Biochemist: The target is a DUF1311 domain-containing protein from Burkholderiales: MRISITLALLGLMASSAQALPSDIKVLAQFDLGYAKCETRFAHMRGKRDEAYLALWKVKPDAKKRAELASVRKGAKYQQERQLAQKAMGNDTSPEMEEKLNRQCQATWAETQANRPQLKR

The starting nanobody, numbered sequentially along its chain, is: EVQLVESGGGLVQAGGSLRLSCAASGFTSSISNFYWYRQAPGKQRVVVASIANDGTTYYSNSVKGRFTISRDNAKNTVYLQMNSLKPEDTAVYYCARWDYEGYLFNEHWGQGTQVTVSS

Co-folded model of the target and the binder:
Amino acid sequence: MRISITLALLGLMASSAQALPSDIKVLAQFDLGYAKCETRFAHMRGKRDEAYLALWKVKPDAKKRAELASVRKGAKYQQERQLAQKAMGNDTSPEMEEKLNRQCQATWAETQANRPQLKR
Amino acid sequence: EVQLVESGGGLVQAGGSLRLSCAASGFTSSISNFYWYRQAPGKQRVVVASIANDGTTYYSNSVKGRFTISRDNAKNTVYLQMNSLKPEDTAVYYCARWDYEGYLFNEHWGQGTQVTVSS
């Protein structure tokens, strides 16, 4: 998901630094998808928090990483993680692999686009 | 109904230029990133450029310095200015938009436009 904006998120994207990097459902879904990218692209390994925060144009500092880690410990995150895993299923078709490849490329493109803005 | 329509492809000599356009319609949100991908014969589709709603851009190393992506939000149109074209730029170019819903993004693609660069 992402940069796609539902009505509930519309104001966040049009406004400056009001992104919600801790939206529990979005984080759980992102984490599962990103894990697929880490198994496929060596340059993406270990960059999960940077990539997630870049989608929201948020700097990946120690405080933000700790906030994400805290969210991941919560029961709501675990619930959303299980729901996302169930929806993802076990599709290993060539069509799914191509889709994952394209999504991983887009995710990495966003991370790279925001690097100069994220160094501070 | 979501539609992305590419145009501007064609045959050009090496060193030449082309400008691709991608007209977008039917989206319920005006906030999204647009991407240009290309697919050479027998190869996987790869990203070459992207542009966010706020104008932030990305370019792959193979096109950086030669290609420029831009957007006109009033017209819901994205452009790819391709300069200093090389034979290895020959590909079908696709405009894409991603909706960030679910663990896999919903993909929206155009039909593609052929770019052929002769040596």

Structural biologist: All structures and effects on binding discussed here are computed, not measured.

Biochemist: The first step is Tyr58→Ser in the binder's CDR2. What happens?

Structural biologist: Tyr58 rests against target Ala109 and Gln112. With serine, predicted binding is much weaker, and the starting design remains the running best. No reliable pose emerges, but serine is probably too small to cover that helical surface.

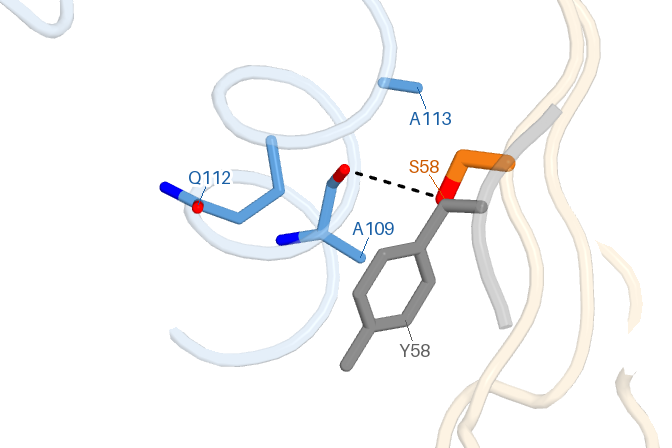
Binder Tyr58→Ser, with the old side chain gray, the new one orange, and target Ala109, Gln112 and Ala113 blue. The close-ups each come from a single predicted structure, whose polar contacts are dashed; the text counts only contacts that most of the models share.

Biochemist: What about Trp98→Val + Phe105→Trp in CDR3?

Structural biologist: Trp98 contacts target Arg102, Gln103 and Ala106, while Phe105 lies against target Gln103 and hydrogen-bonds to it through the backbone. The pair scores about level with the running best and is not kept. Val98 has no stable contact, whereas Trp105 retains the old interactions and adds target Ala106 and Thr107. Gain and loss may cancel.

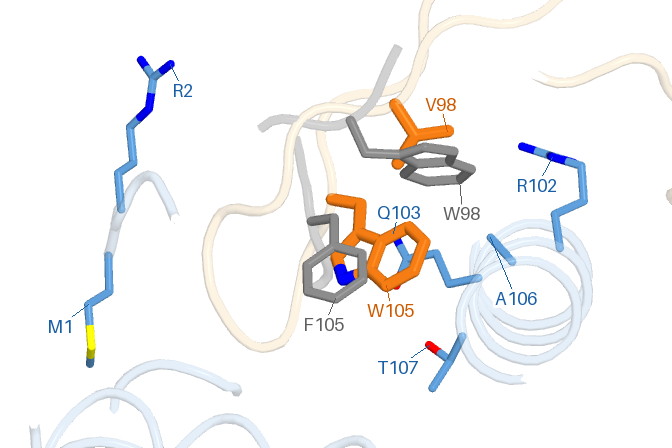
Binder Trp98→Val + Phe105→Trp, with target Arg102, Gln103, Ala106 and Thr107.

Biochemist: And Tyr103→Ile + Glu107→Trp, in the same loop?

Structural biologist: Tyr103 touches target Gln29 and Met88, hydrogen-bonding to the latter's backbone. Glu107 lies against target Lys99 and forms a salt bridge with Arg102. This variant is a far poorer predicted binder, with no dependable pose. Losing the charge pair could be responsible, though this step cannot separate the mutations.

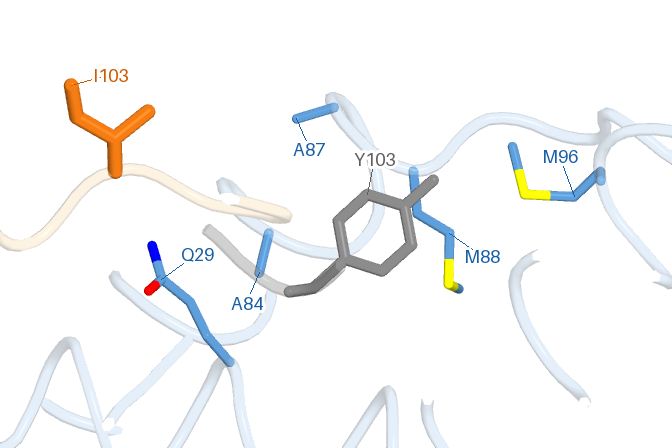
Binder Tyr103→Ile overlaid on the earlier pose, with target Gln29, Ala84 and Met88.

Biochemist: How does Ser29→Phe + Trp98→Asp + Tyr100→Leu fare?

Structural biologist: Ser29, in CDR1, has no consistent partner. Trp98 meets target Arg102, Gln103 and Ala106, and Tyr100 grazes target Ile3, Ser4 and Leu55. The combination scores far below the running best and cannot be placed reliably. Burying aspartate where a ring sat may be costly, but any of the three could contribute.

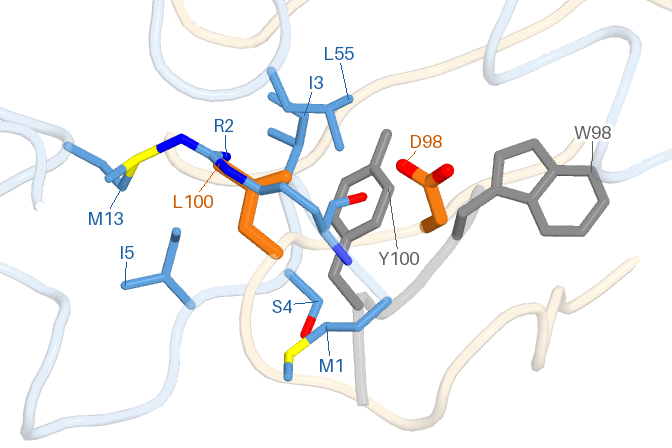
Binder Trp98→Asp + Tyr100→Leu overlaid on the earlier pose, with target Ile3, Ser4 and Leu55.

Biochemist: What does Ser32→Thr do in CDR1?

Structural biologist: Ser32 has no lasting contact with the target. Predicted binding is essentially unchanged, so serine stays. Threonine finds no partner either, which may explain the indifference, although the pose shifts and binder Tyr103 leaves target Gln29.

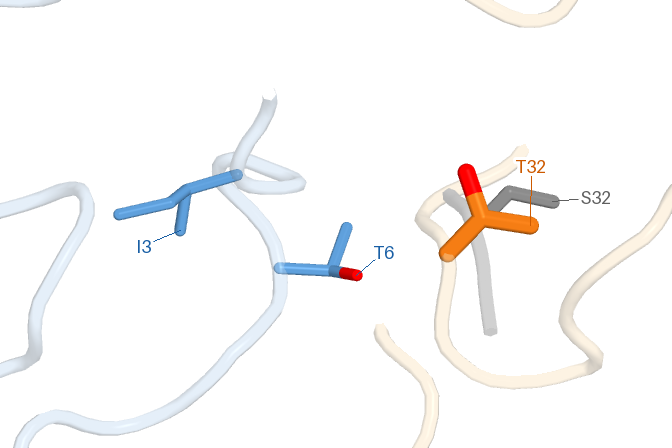
Binder Ser32→Thr, with target Ile3 and Thr6.

Biochemist: And Glu107→Ser by itself?

Structural biologist: This replaces the glutamate that meets target Lys99 and Arg102, and it is expected to hurt badly. There is no trustworthy pose to inspect, but a negative charge beside those two basic residues appears important.

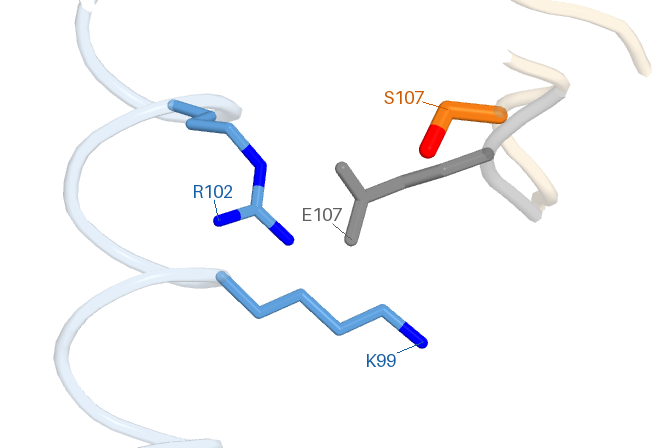
Binder Glu107→Ser overlaid on the earlier pose, with target Lys99 and Arg102.

Biochemist: Next is Asp99→Gln in CDR3.

Structural biologist: Asp99 only brushes target Ser4. The variant scores about the same as the running best and is set aside. The pose moves and Gln99 has no steady partner, suggesting that this charge contributes little.

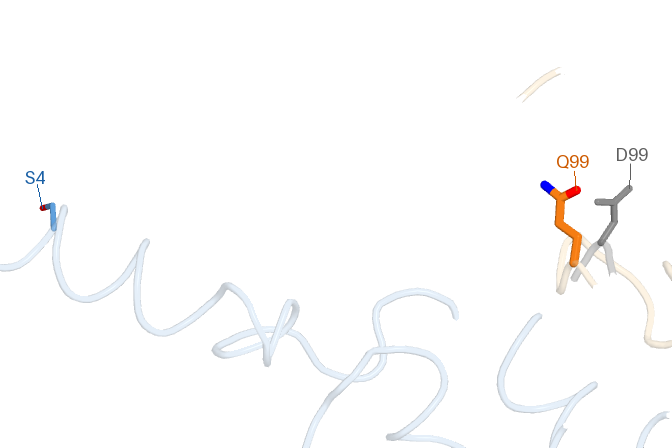
Binder Asp99→Gln, with target Ser4.

Biochemist: What comes of Tyr58→Leu?

Structural biologist: Leucine replaces the ring lying on target Ala109 and Gln112. Predicted binding is far weaker, and the pose is uncertain. Hydrophobicity alone seems insufficient, perhaps because a branched side chain cannot reproduce tyrosine's flat face.

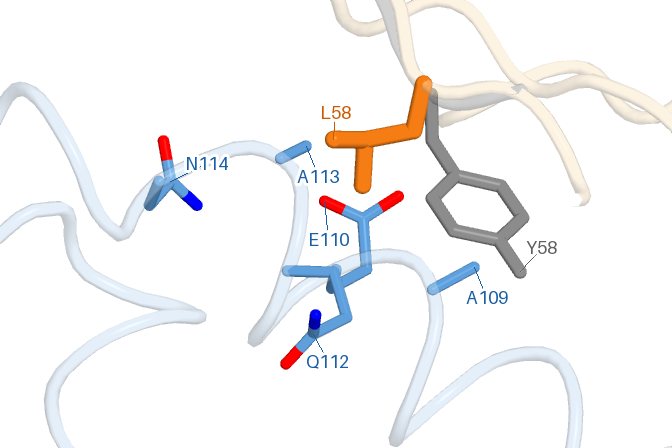
Binder Tyr58→Leu overlaid on the earlier pose, with target Ala109, Gln112 and Ala113.

Biochemist: And Ser50→Gly, also in CDR2?

Structural biologist: Ser50 makes only glancing contact with target Ala109. Glycine gives a poorer predicted binder without a reliable pose. So faint a contact hardly explains that, though glycine might loosen the strand supporting the loop.

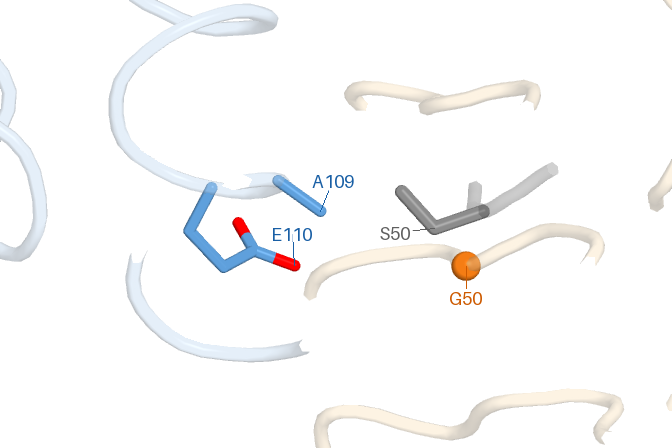
Binder Ser50→Gly, with target Ala109 and Glu110.

Biochemist: How about Thr56→Ser in that loop?

Structural biologist: Thr56 sits against target Ala113. Serine scores far above the starting design, and this variant becomes the running best. The pose shifts, Ser56 just grazes target Lys57 and Asn114, and binder Asp54 loses its salt bridge to target Lys57. Removing a methyl group may let the nanobody settle differently, but the contacts do not explain the gain.

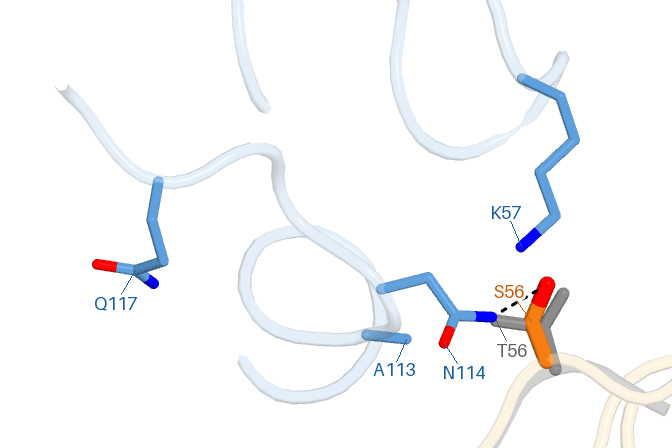
Binder Thr56→Ser, with target Lys57, Ala113, Asn114 and Gln117.

Biochemist: With Ser56 carried forward, what does Tyr35→Lys + Thr57→Trp do?

Structural biologist: Tyr35, in CDR1, covers target Ala106 and hydrogen-bonds to Glu110. Thr57, in CDR2, skims target Ala113 and Asn114. Together the mutations are expected to hurt greatly, and no convincing pose results. Either the lost ring or the added bulk could be responsible.

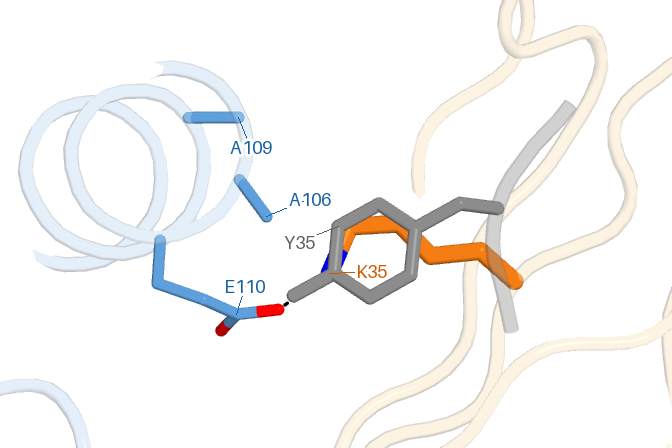
Binder Tyr35→Lys, with target Ala106, Ala109 and Glu110.

Biochemist: What about Tyr103→Ile alone?

Structural biologist: In the running best, Tyr103 leans on target Gln29. Isoleucine weakens predicted binding and is not kept. In a shifted pose it reaches target Gln29, Ala84 and Met88, so the contacts offer no clear reason for the decline.

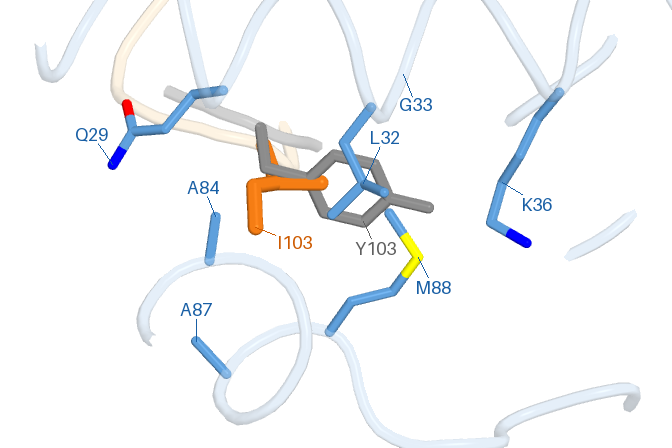
Binder Tyr103→Ile, with target Gln29, Leu32, Ala84 and Met88.

Biochemist: And Asp54→Tyr in CDR2?

Structural biologist: Asp54 is now only just in reach of target Lys57. The tyrosine variant scores far below the running best, with its placement unresolved. A small acid may suit the nearby lysine even without a salt bridge, or the ring may simply not fit.

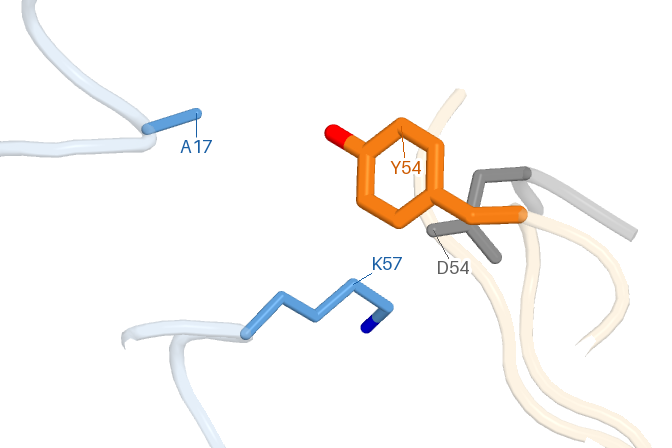
Binder Asp54→Tyr, with target Ala17 and Lys57.

Biochemist: What happens with Tyr35→Ser + Tyr58→Met?

Structural biologist: Tyr35 engages target Ala106 and Glu110, and Tyr58 covers target Ala109 and Gln112. The result is a much poorer predicted binder, lacking a dependable pose. Removing both rings probably strips packing from that helix, though their shares of the loss are unknown.

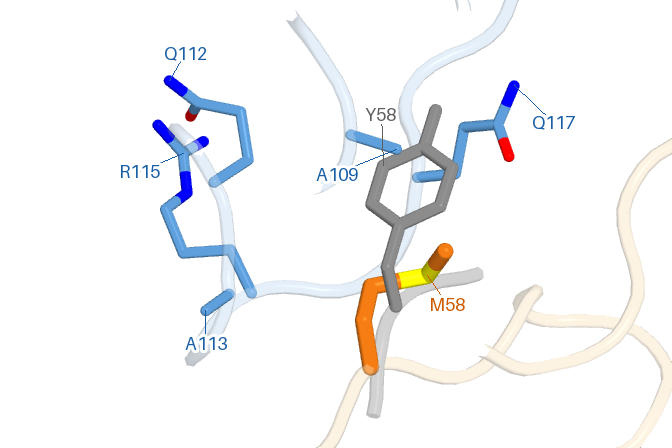
Binder Tyr58→Met, with target Ala109, Gln112 and Ala113.

Biochemist: Next comes Trp98→Phe + Tyr103→Ile + Phe105→His.

Structural biologist: Trp98 contacts target Arg102, Gln103 and Ala106, Tyr103 meets target Gln29, and Phe105 now only brushes target Lys99 and Gln103. Predicted binding is stronger, and all three mutations enter the running best.

Phe98 rests on target Gln103 and Ala106, and Ile103 fits against target Gln29, Leu32, Ala84 and Met88. His105 touches target Gln103 and bonds to it through the backbone. Binder Asp54 regains its salt bridge, binder Glu107 gains a hydrogen bond to target Gln103, and binder Tyr100 leaves target Leu55. Since Ile103 alone scores below tyrosine, its effect may depend on its neighbours, whose smaller rings could help the loop seat.

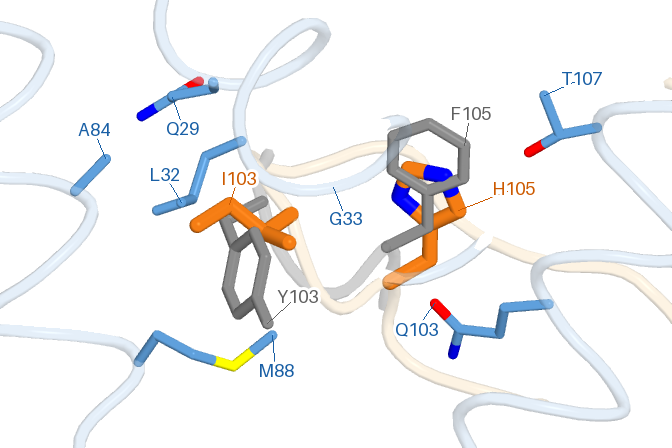
Binder Tyr103→Ile + Phe105→His, with target Gln29, Leu32, Ala84, Met88 and Gln103.

Biochemist: From there, what does Asp99→Gln + Ile103→Val do?

Structural biologist: Asp99 has no stable partner, while Ile103 occupies the patch of target Gln29, Leu32, Ala84 and Met88. The pair is a better predicted binder and becomes the running best. Gln99 is likewise unengaged, and Val103 keeps all of that patch except Ala84.

As the pose shifts, binder Ser56 moves from target Arg115 to Ala113. Hydrogen bonds disappear between binder Tyr35 and target Glu110, and between the backbones of binder Thr57 and target Asn114. The earlier neutral result for Asp99→Gln hints that valine matters, but that background differs, so the cause remains open.

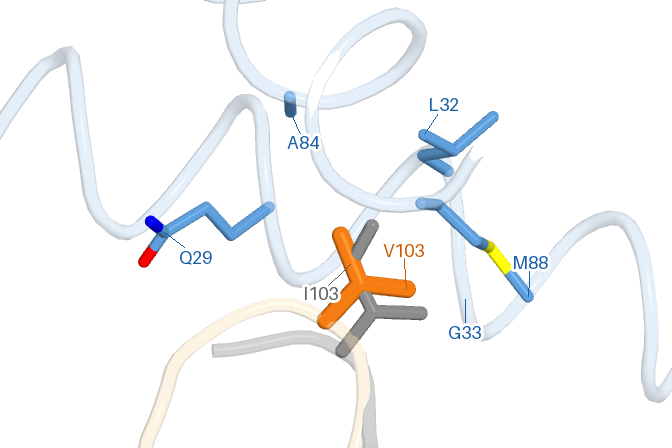
Binder Ile103→Val, with target Gln29, Leu32, Ala84 and Met88.

Biochemist: How does Tyr58→Arg fare?

Structural biologist: Tyr58 still lies on target Ala109 and Gln112. Arginine scores far below it, despite touching the same residues. The pose shifts, restoring binder Tyr35's bond to target Glu110, but binder Ser56 leaves target Ala113 and binder Tyr100 loses a hydrogen bond to target Gln29. A flexible, charged chain seems a poor substitute for the ring.

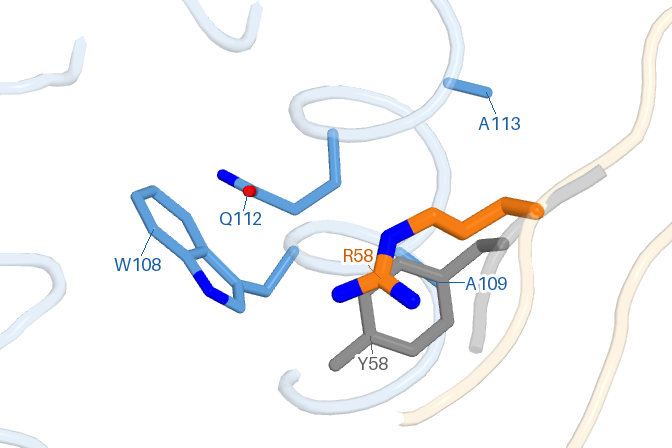
Binder Tyr58→Arg, with target Trp108, Ala109, Gln112 and Ala113.

Biochemist: And Ser30→Trp + Gly102→Asn + Glu107→Thr?

Structural biologist: Ser30, in CDR1, has no regular contact, and Gly102, in CDR3, grazes target Gln29. Glu107 engages target Lys99, Arg102 and Gln103. Predicted binding drops sharply, leaving no reliable pose. That fits the other losses of Glu107, although the accompanying mutations may also hurt.

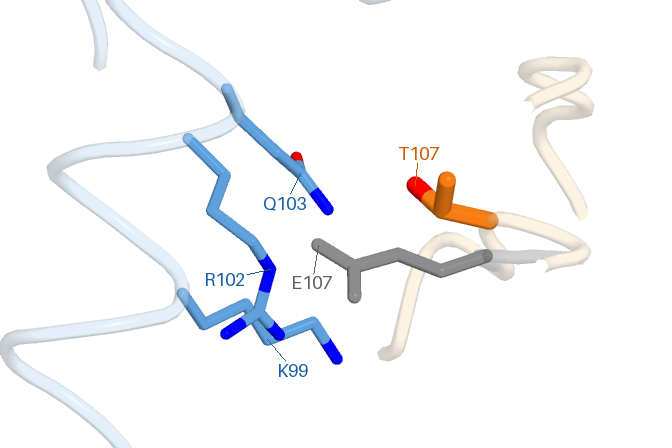
Binder Glu107→Thr overlaid on the earlier pose, with target Lys99, Arg102 and Gln103.

Biochemist: What about Tyr58→Lys + His105→Phe?

Structural biologist: Tyr58 covers target Ala109 and Gln112, and the backbone of His105 bonds to target Gln103. This variant is a far poorer predicted binder and cannot be positioned with confidence. The other substitutions at 58 make lysine the likelier cause, but it is not isolated here.

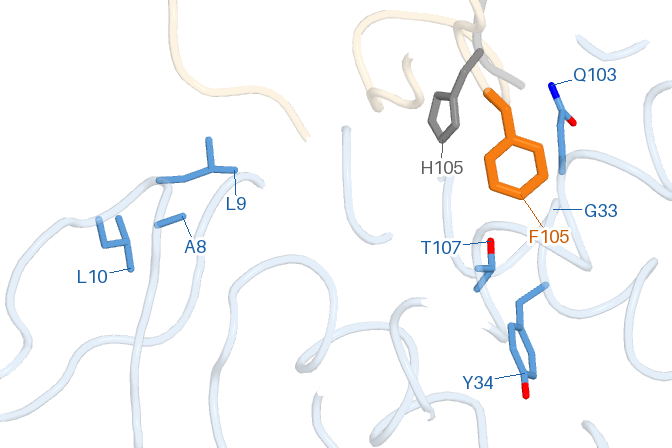
Binder His105→Phe, with target Tyr34, Gln103 and Thr107.

Biochemist: Which design comes out best overall?

Structural biologist: The one carrying Thr56→Ser + Trp98→Phe + Asp99→Gln + Tyr103→Val + Phe105→His. It is a far better predicted binder than the start, with a confidently modelled interface: EVQLVESGGGLVQAGGSLRLSCAASGFTSSISNFYWYRQAPGKQRVVVASIANDGSTYYSNSVKGRFTISRDNAKNTVYLQMNSLKPEDTAVYYCARFQYEGVLHNEHWGQGTQVTVSS

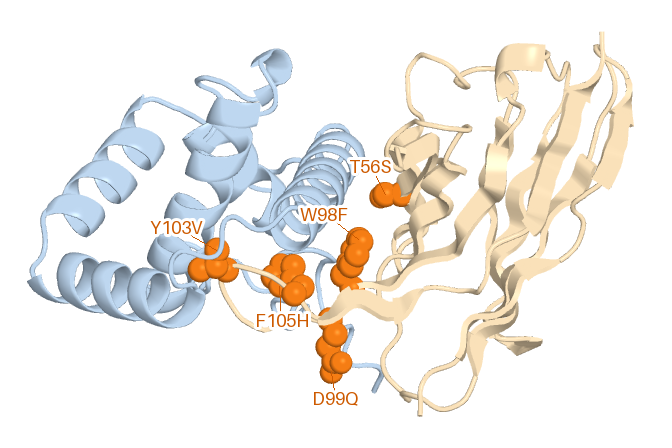
The final complex, with the target pale blue, the binder pale orange and side chains that differ from the start as orange spheres.

Biochemist: So what does this target want from a binder?

Structural biologist: The predictions favor broad coverage of the target's helix from Lys99 to Ala113. The clearest preferences are binder Glu107, an acid beside target Lys99 and Arg102, and binder Tyr58, a flat ring over target Ala109 and Gln112. In CDR1, Tyr35 covers target Ala106 and Asn33 hydrogen-bonds to target Glu110. Framework Tyr37, Gln44, Arg45, Val47 and Trp109 hold target Asn101, Arg102 and Gln105, though no step tests alternatives there.

In CDR2, the predictions favor serine at 50 and 56, and Asp54 near target Lys57. In CDR3, they favor a combination: Phe98 on target Ala106, a compact hydrophobic Val103 against target Gln29, Leu32 and Met88, and His105 with its backbone bonded to target Gln103. Alongside these, binder Leu104 packs against target Met88, Met96, Lys99 and Gln103, and binder Tyr100 bonds to target Gln29.

The binder changes expected to hurt are non-aromatic replacements at 58, loss of the acid at 107, tyrosine at 54 and glycine at 50. Replacing Tyr35 or putting an acid at 98 also looks risky, although that evidence comes only from combined mutations.